A methionine on a strand of the target, a copper-binding protein from Burkholderiales, lay between CDR1 and CDR3 of the starting nanobody. All structures and effects on binding described here were computed, not measured.

Target: MNRFTRLLSSAAVAGTLFAIGSVQAHDTHEAPGASAPMEMSHGEVRTVDKDSARLTIKHGELKNLGMPAMTMVFRVKDPSMLGQVKPGDAIDFMAEKVDGALTVTMLQAAR

Starting binder: QVQLQESGGGLVQPGGSLRLSCAASGFTFYIIYMGWFRQAPGKEREFVAASISIDGSTNYADSVKGRFTISTDNAKNTVYLQMNSLNSGDTAVYYCAALVSRTPDYDPDDYRDYWGQGTQVTVSS

Predicted starting complex, target first:
């Protein structure tokens, strides 16, 4: 690698996209009686769009997806989640790719 | 559909510097962020730095804060990583990453992520 860095690469390979999906590894199994927090992300709800079933969240790092802290629009897996939050709410949540779209699959009030 | 082209890797002594570049090209796309991840042998890929185009902010992994600086040339859809005070823990393949939207409304159905092929950075005495 130190001789010549290629200026022109072949297309970004689909396998690289797979690496993004692999950060969705799920922490699903703890021994009975062990206290292990779920790896949830933290954010602040910016908008709730009930008509399109979308949330806009200013979030910290999404470690399971390898995404930096930023403000993003998400689909919700369960539309009832939209009734649980309002703009300004601090939440803990899980985001995953569901059918290729960035989706909130779990959320709860941070307070 | 979108291609990421990295350059700037190489061999460097401890305490040295390198500058990585990554340019995005392809069909019409709207950049959400561009950034860098790295993977050392036998380890998981880890986040390094990102420039968030939609709000103008930058983010860094704790292990690189103060030593690495991310910057952009928006006219060229290019992100740079200036790496200073390099040490052996920085040895890895560095991957450019981009999250884009296929449409200007930034709907989650339209997000796409793309990765470069990687460029090797080796820090050795």
């Amino acid at each position: 690698m130190n001789r010549f860095t290629r200026l022109l690469s072949s297309a970004a390979v689909a396998g690289t996209l797979f690496a993004i999906g692999s950060v969705q590894a799920h922490d699903t199994h703890e021994a009975p009686g062990a206290s292990a927090p779920m790896e949830m992300s933290h954010g602040e709800v910016r908008t709730v769009d009930k008509d399109s079933a979308r949330l806009t969240i200013k979030h910290g790092e999404l470690k399971n997806l390898g995404m930096p802290a930023m403000t993003m629009v998400f689909r919700v897996k369960d539309p009832s989640m939209l009734g649980q939050v309002k703009p300004g709410d601090a939440i803990d949540f899980m985001a995953e790719k569901v059918d290729g779209a960035l989706t909130v699959t779990m959320l709860q009030a941070a307070r | 559909q979108v291609q990421l082209q990295e350059s700037g890797g190489g061999l460097v002594q401890p305490g040295g510097s390198l500058r990585l570049s990554c340019a995005a090209s392809g069909f019409t796309f709207y950049i959400i962020y561009m950034g860098w991840f790295r993977q050392a042998p036998g380890k998981e890929r880890e986040f390094v730095a990102a420039s968030i185009s939609i709000d103008g902010s930058t983010n860094y992994a704790d292990s690189v804060k103060g030593r690495f600086t991310i910057s952009t040339d928006n006219a060229k859809n290019t992100v740079y990583l200036q790496m200073n005070s390099l040490n052996s823990g920085d040895t890895a393949v560095y991957y450019c990453a981009a999250l884009v939207s296929r449409t200007p409304d930034y709907d989650p159905d339209d997000y796409r992520d793309y990765w470069g092929q990687g460029t090797q950075v080796t820090v050795s005495s």

Numbering is sequential along each chain, not by an antibody scheme. That methionine, Met72, met binder Ile32, Leu99 and Tyr111. The target's Gly66–Ala69 loop and Met70 rested against CDR1, CDR2 and the framework, while its Arg54, Arg75 and Lys97 paired with CDR3 aspartates.

## Trial 1: Ile52→Tyr

The predicted outcome for Ile52→Tyr, compared with the starting design, was a large loss. In CDR2, isoleucine had rested against target Met70. The variant could not be placed reliably, so no new contacts explained the result.

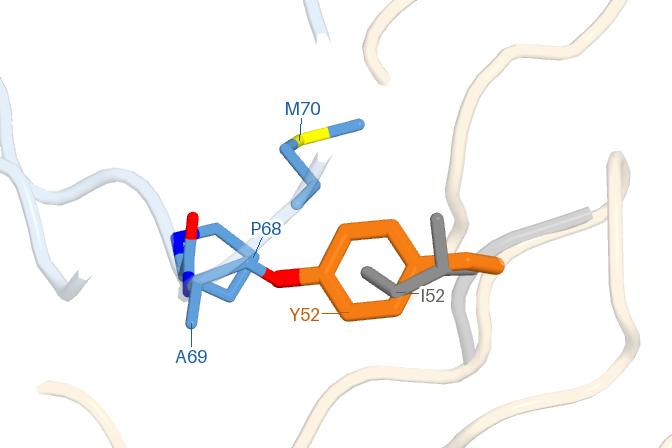
Ile52→Tyr laid onto the earlier pose, with the old side chain gray, the new one orange, and target Pro68, Ala69 and Met70 blue. Dashes in these pictures mark polar contacts in a single prediction; the text goes by what most predictions agree on, which may be fewer bonds.

## Trial 2: Ile52→Tyr and Asp113→Met

With Ile52→Tyr and Asp113→Met in place, predicted binding rose. In a shifted pose, Tyr52 lay against target Pro68 and Met70 and hydrogen-bonded to the Ala69 backbone, a bond that binder Asn59 lost. CDR3 position 113 exchanged its salt bridge to target Lys97 for packing against Gly66.

Met113 thus rescued the Tyr52 variant, perhaps by letting the binder settle where the ring fitted, though it was never tested alone. Both substitutions were kept.

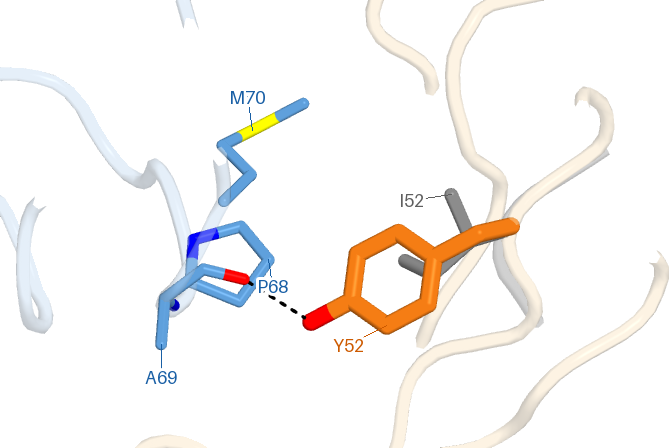
Ile52→Tyr beside target Pro68, Ala69 and Met70, with the old binder laid onto the new pose.

## Trial 3: Tyr111→Ala

Modelled with the target, the Tyr111→Ala variant was seemingly a weaker binder than the best design so far. This CDR3 tyrosine had packed against target Met72 and Leu102 and hydrogen-bonded to the Val73 backbone, while its own backbone bonded to Lys97. Alanine only grazed the area, probably being too small to fill it.

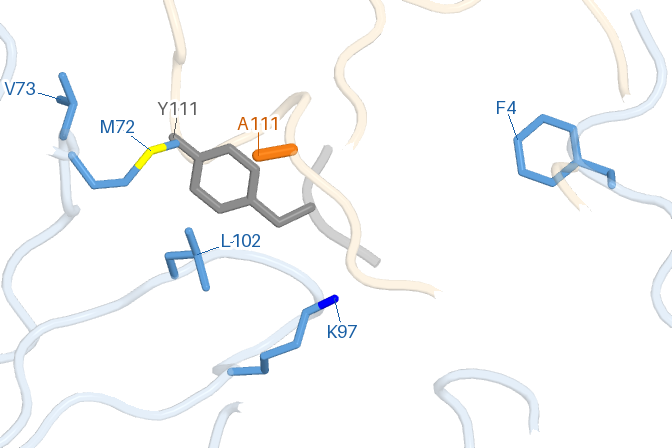
Tyr111→Ala among target Met72, Val73, Lys97 and Leu102.

## Trial 4: Tyr111→Ile

When Tyr111→Ile was introduced, binding was predicted to improve. Isoleucine gave up the bond to target Val73 but kept the Met72, Leu102 and Lys97 contacts. The pose shifted, and binder Leu99 traded target Met72 for Met67. Nonpolar bulk apparently mattered more here than the hydroxyl. Ile111 was carried forward.

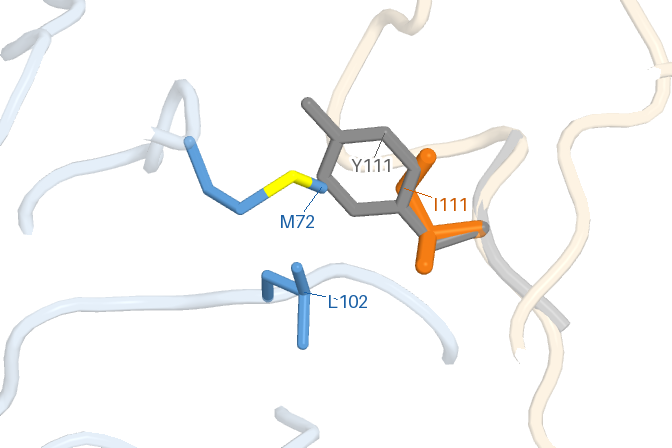
Tyr111→Ile beside target Met72 and Leu102, with the old binder laid onto the new pose.

## Trial 5: Tyr52→Phe and Tyr114→Trp

Together, Tyr52→Phe and Tyr114→Trp were expected to leave the binder holding the target less tightly. Phe52 retained target Met70 but lost Pro68 and the Ala69 hydrogen bond. Neither residue at CDR3 position 114 touched the target consistently. The missing hydroxyl was a plausible cause, although the substitutions were not separated.

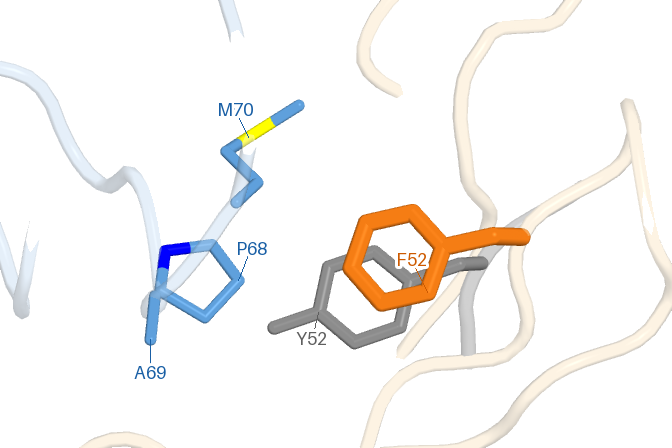
Tyr52→Phe beside target Pro68, Ala69 and Met70.

## Trial 6: Asp109→Glu

Against the best design so far, the Asp109→Glu variant's computed binding was judged about equivalent. Either acid at this CDR3 position formed a salt bridge with target Arg75, suggesting that charge mattered more than length. Asp109 stayed.

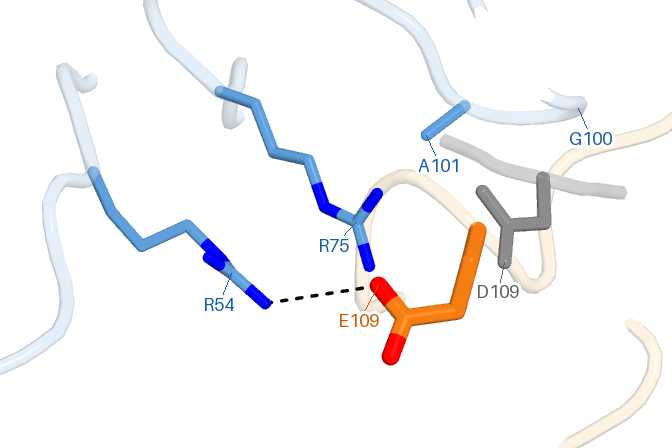
Asp109→Glu with target Arg54, Arg75, Gly100 and Ala101.

## Trial 7: Ile54→Arg

For the binder's Ile54→Arg, the predicted outcome was a gain over the best design so far. The pose shifted, but this CDR2 position made no consistent target contact before or after, so the contacts left the gain unexplained. The arginine was kept.

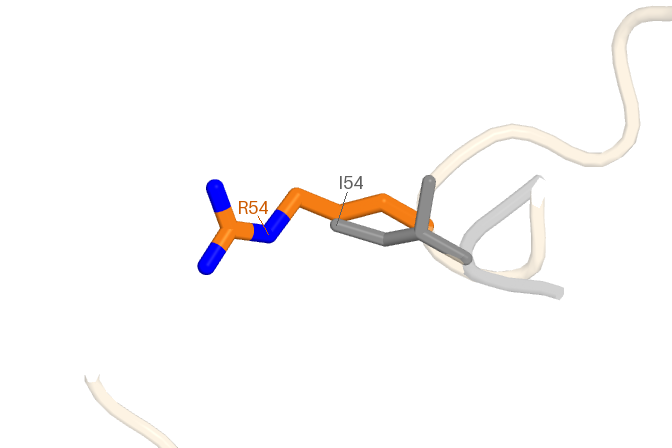
Binder Ile54→Arg, with no target residue near enough to draw.

## Trial 8: Pro108→Leu

With Pro108→Leu in place, modelled binding fell sharply. The CDR3 proline had nestled among target Arg54, Val73, Phe74, Arg75 and Leu102, with a backbone-to-backbone hydrogen bond to Leu102. The variant took a different pose in which leucine held none of these. Proline's compact ring probably both fitted the spot and shaped the loop.

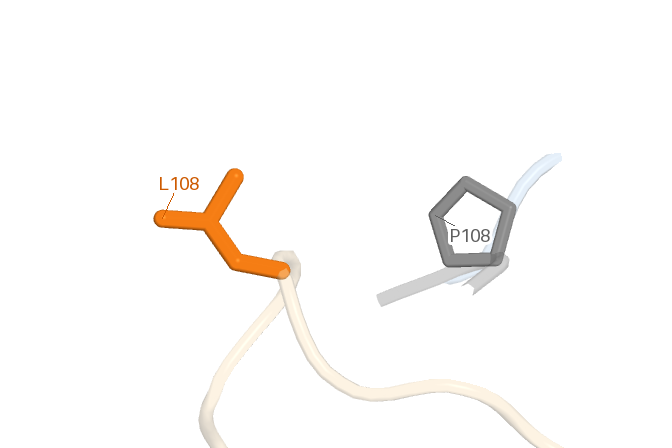
Pro108→Leu with the old binder laid onto the new pose and no target residue near enough to draw.

## Trial 9: Ile32→Tyr and Tyr52→Asn

The variant with Ile32→Tyr and Tyr52→Asn was, as modelled, seemingly a much weaker binder. In CDR1, Tyr32 kept target Met72 and added a hydrogen bond to the Thr71 backbone. The shorter Asn52 lost target Pro68, Ala69 and Met70. Binder Pro108 and Ile111 also lost their backbone hydrogen bonds, and Met113 left target Gly66. Neither substitution could be blamed alone.

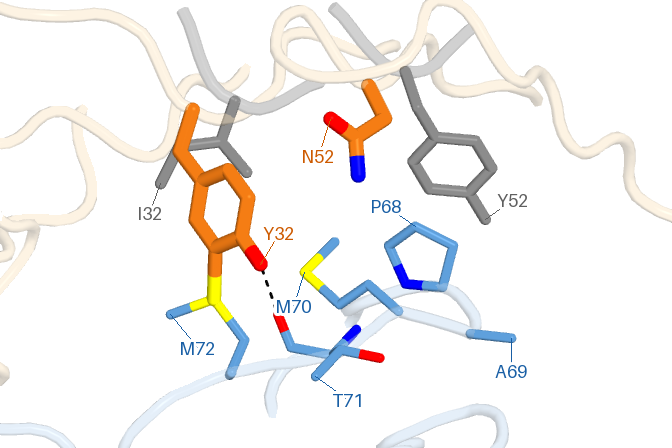
Ile32→Tyr and Tyr52→Asn along target Pro68 through Met72.

## Trial 10: Asn59→Leu

When Asn59→Leu was introduced, binding was predicted to stay about the same. Both residues merely brushed target Pro68 and Ala69, so this CDR2 position apparently offered little surface for a nonpolar side chain to bury. Asn59 stayed.

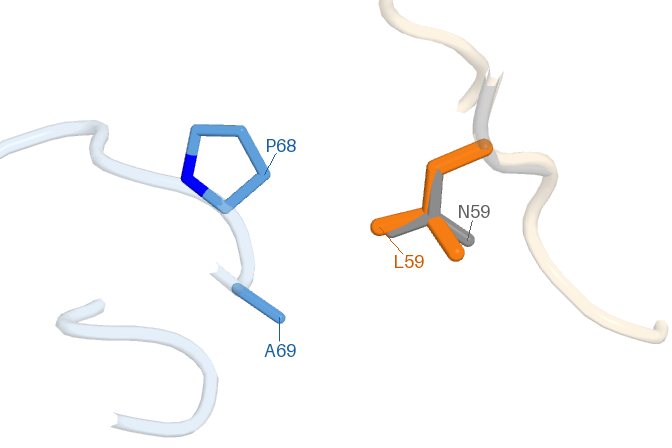
Asn59→Leu near target Pro68 and Ala69, with the old binder laid onto the new pose.

## Trial 11: Ile32→Glu

Ile32→Glu was expected to leave the binder attached far less tightly. Isoleucine had leaned on target Met72, whereas glutamate only skimmed Met70. Binder Met113 also lost target Gly66. A carboxylate is costly to remove from water, and these methionines probably offered little in return.

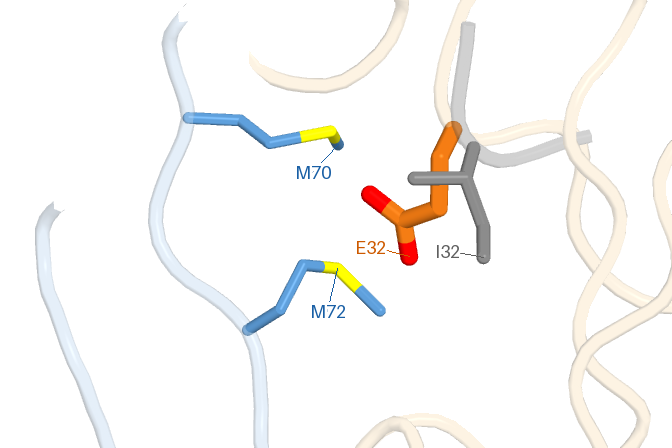
Ile32→Glu beside target Met70 and Met72.

## Trial 12: Pro108→Asn

Compared with the best design so far, the Pro108→Asn variant's computed binding was judged far worse. No reliable pose emerged to show why. A polar, more flexible residue plausibly could not reproduce proline's fit against target Val73, Phe74 and Leu102.

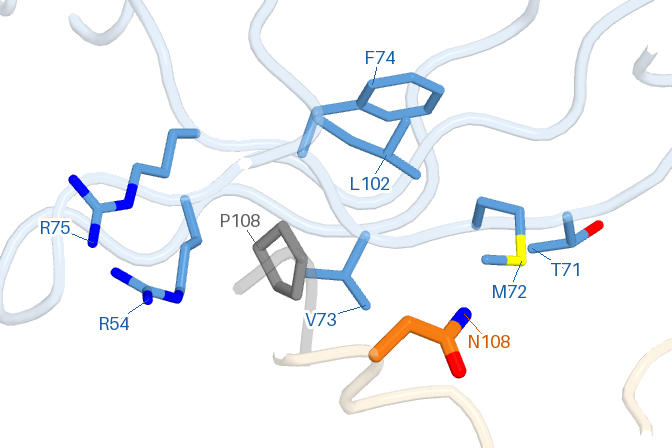
Pro108→Asn laid onto the earlier pose, near target Arg54, Val73, Phe74, Arg75 and Leu102.

## Trial 13: Ile111→Pro

The predicted outcome for Ile111→Pro was a large loss. Proline kept target Leu102 but left Met72 to lie against Lys97, Gly100 and Ala101, without the backbone hydrogen bond to Lys97. Binder Ile32 also lost target Met72, and binder Leu99 moved onto it from Met67 and Met70. Proline's restricted backbone may have redirected CDR3.

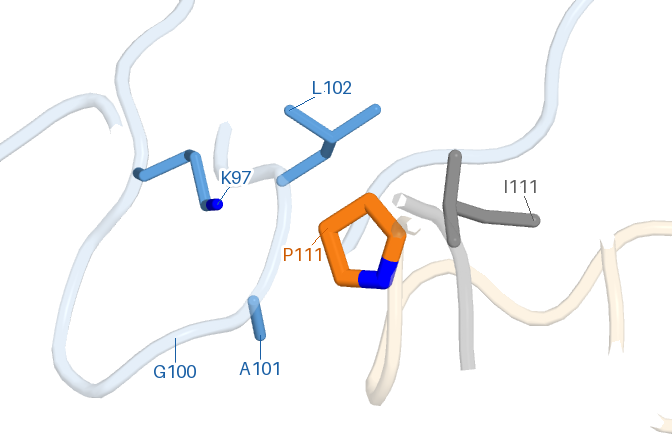
Ile111→Pro beside target Lys97, Gly100, Ala101 and Leu102, with the old binder laid onto the new pose.

## Trial 14: Pro108→Val

With Pro108→Val in place, predicted binding fell steeply. Valine still touched target Arg54, Val73, Phe74 and Leu102, but lost Arg75 and the backbone bond to Leu102. Binder Ile111 lost its hold on target Lys97 and Leu102. Similar size apparently could not replace proline's backbone geometry.

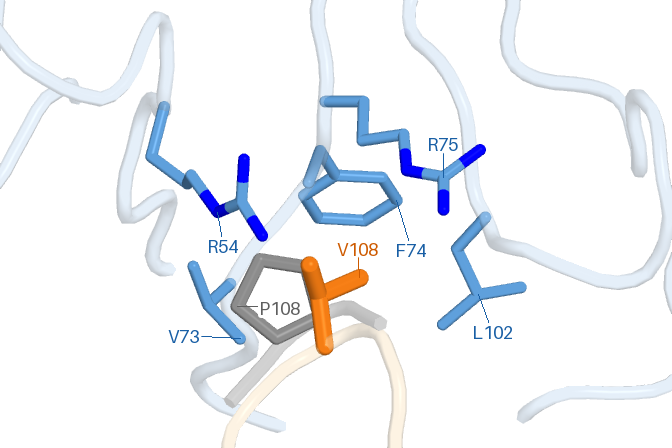
Pro108→Val among target Arg54, Val73, Phe74, Arg75 and Leu102, with the old binder laid onto the new pose.

## Trial 15: Leu99→Phe

In the modelled complex, the Leu99→Phe variant was seemingly a far weaker binder. Phenylalanine kept this CDR3 position's contacts with target Met67 and Met70 and added Met72. However, the pose shifted, parting binder Ala50 from target Pro68 and binder Trp115 from target Gly66. The larger ring may have wedged the surfaces apart.

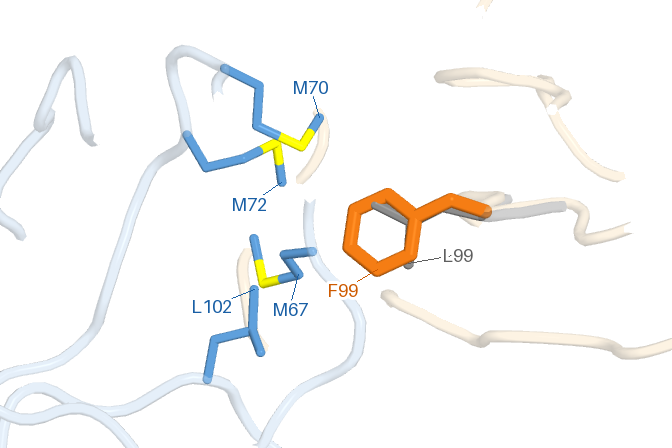
Leu99→Phe among target Met67, Met70, Met72 and Leu102, with the old binder laid onto the new pose.

## Trial 16: Tyr33→Val and Asn59→Trp

When Tyr33→Val and Asn59→Trp were introduced, binding was predicted to weaken greatly. In CDR1, Tyr33 had covered target Pro68 and Met70 and hydrogen-bonded to the Gly66 backbone, while binder Asn59 had only glancing contacts. Without a dependable pose, the loss of one ring could not be distinguished from crowding by the other.

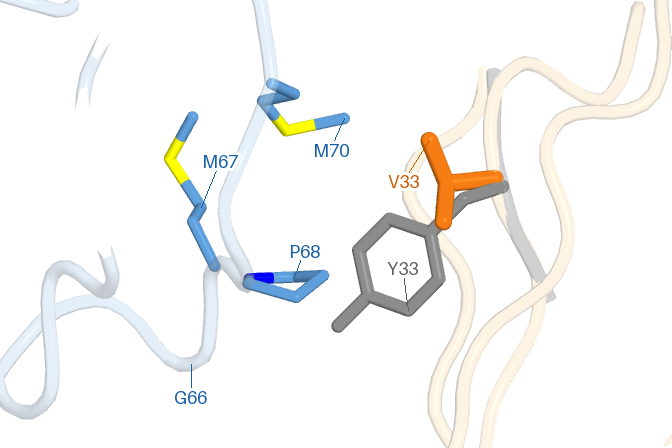
Tyr33→Val laid onto the earlier pose, beside target Gly66, Met67, Pro68 and Met70.

## The final design and the target's preferences

The best design overall came from trial 7 and carried Ile52→Tyr, Ile54→Arg, Tyr111→Ile and Asp113→Met. Its interface was confidently modelled, and it was predicted to bind far better than the start.

Final binder: QVQLQESGGGLVQPGGSLRLSCAASGFTFYIIYMGWFRQAPGKEREFVAASYSRDGSTNYADSVKGRFTISTDNAKNTVYLQMNSLNSGDTAVYYCAALVSRTPDYDPDDIRMYWGQGTQVTVSS

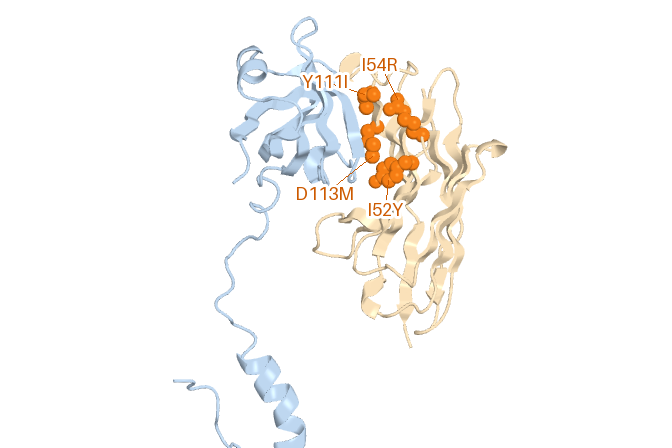
The final complex, with the target pale blue, the binder pale orange and the substituted side chains as orange spheres.

The predictions favored medium-sized aliphatic side chains against the target's methionines, supplied by binder Ile32, Leu99 and Ile111. Around target Pro68, they favored tyrosines at binder positions 33 and 52, combining ring packing with hydrogen bonds to the loop backbone, although Tyr52 succeeded only alongside Met113. In CDR3 they strongly favored Pro108, flanked by acidic residues facing target Arg54 and Arg75, with either acid serving at 109. Arginine at binder position 54 was also preferred, for no evident reason.

The predictions argued against replacing binder Pro108, or placing negative charge at 32, an aromatic ring at 99, or alanine or proline at 111. Removing the tyrosine at 33 or 52 also looked unfavorable, though that evidence came only from paired substitutions.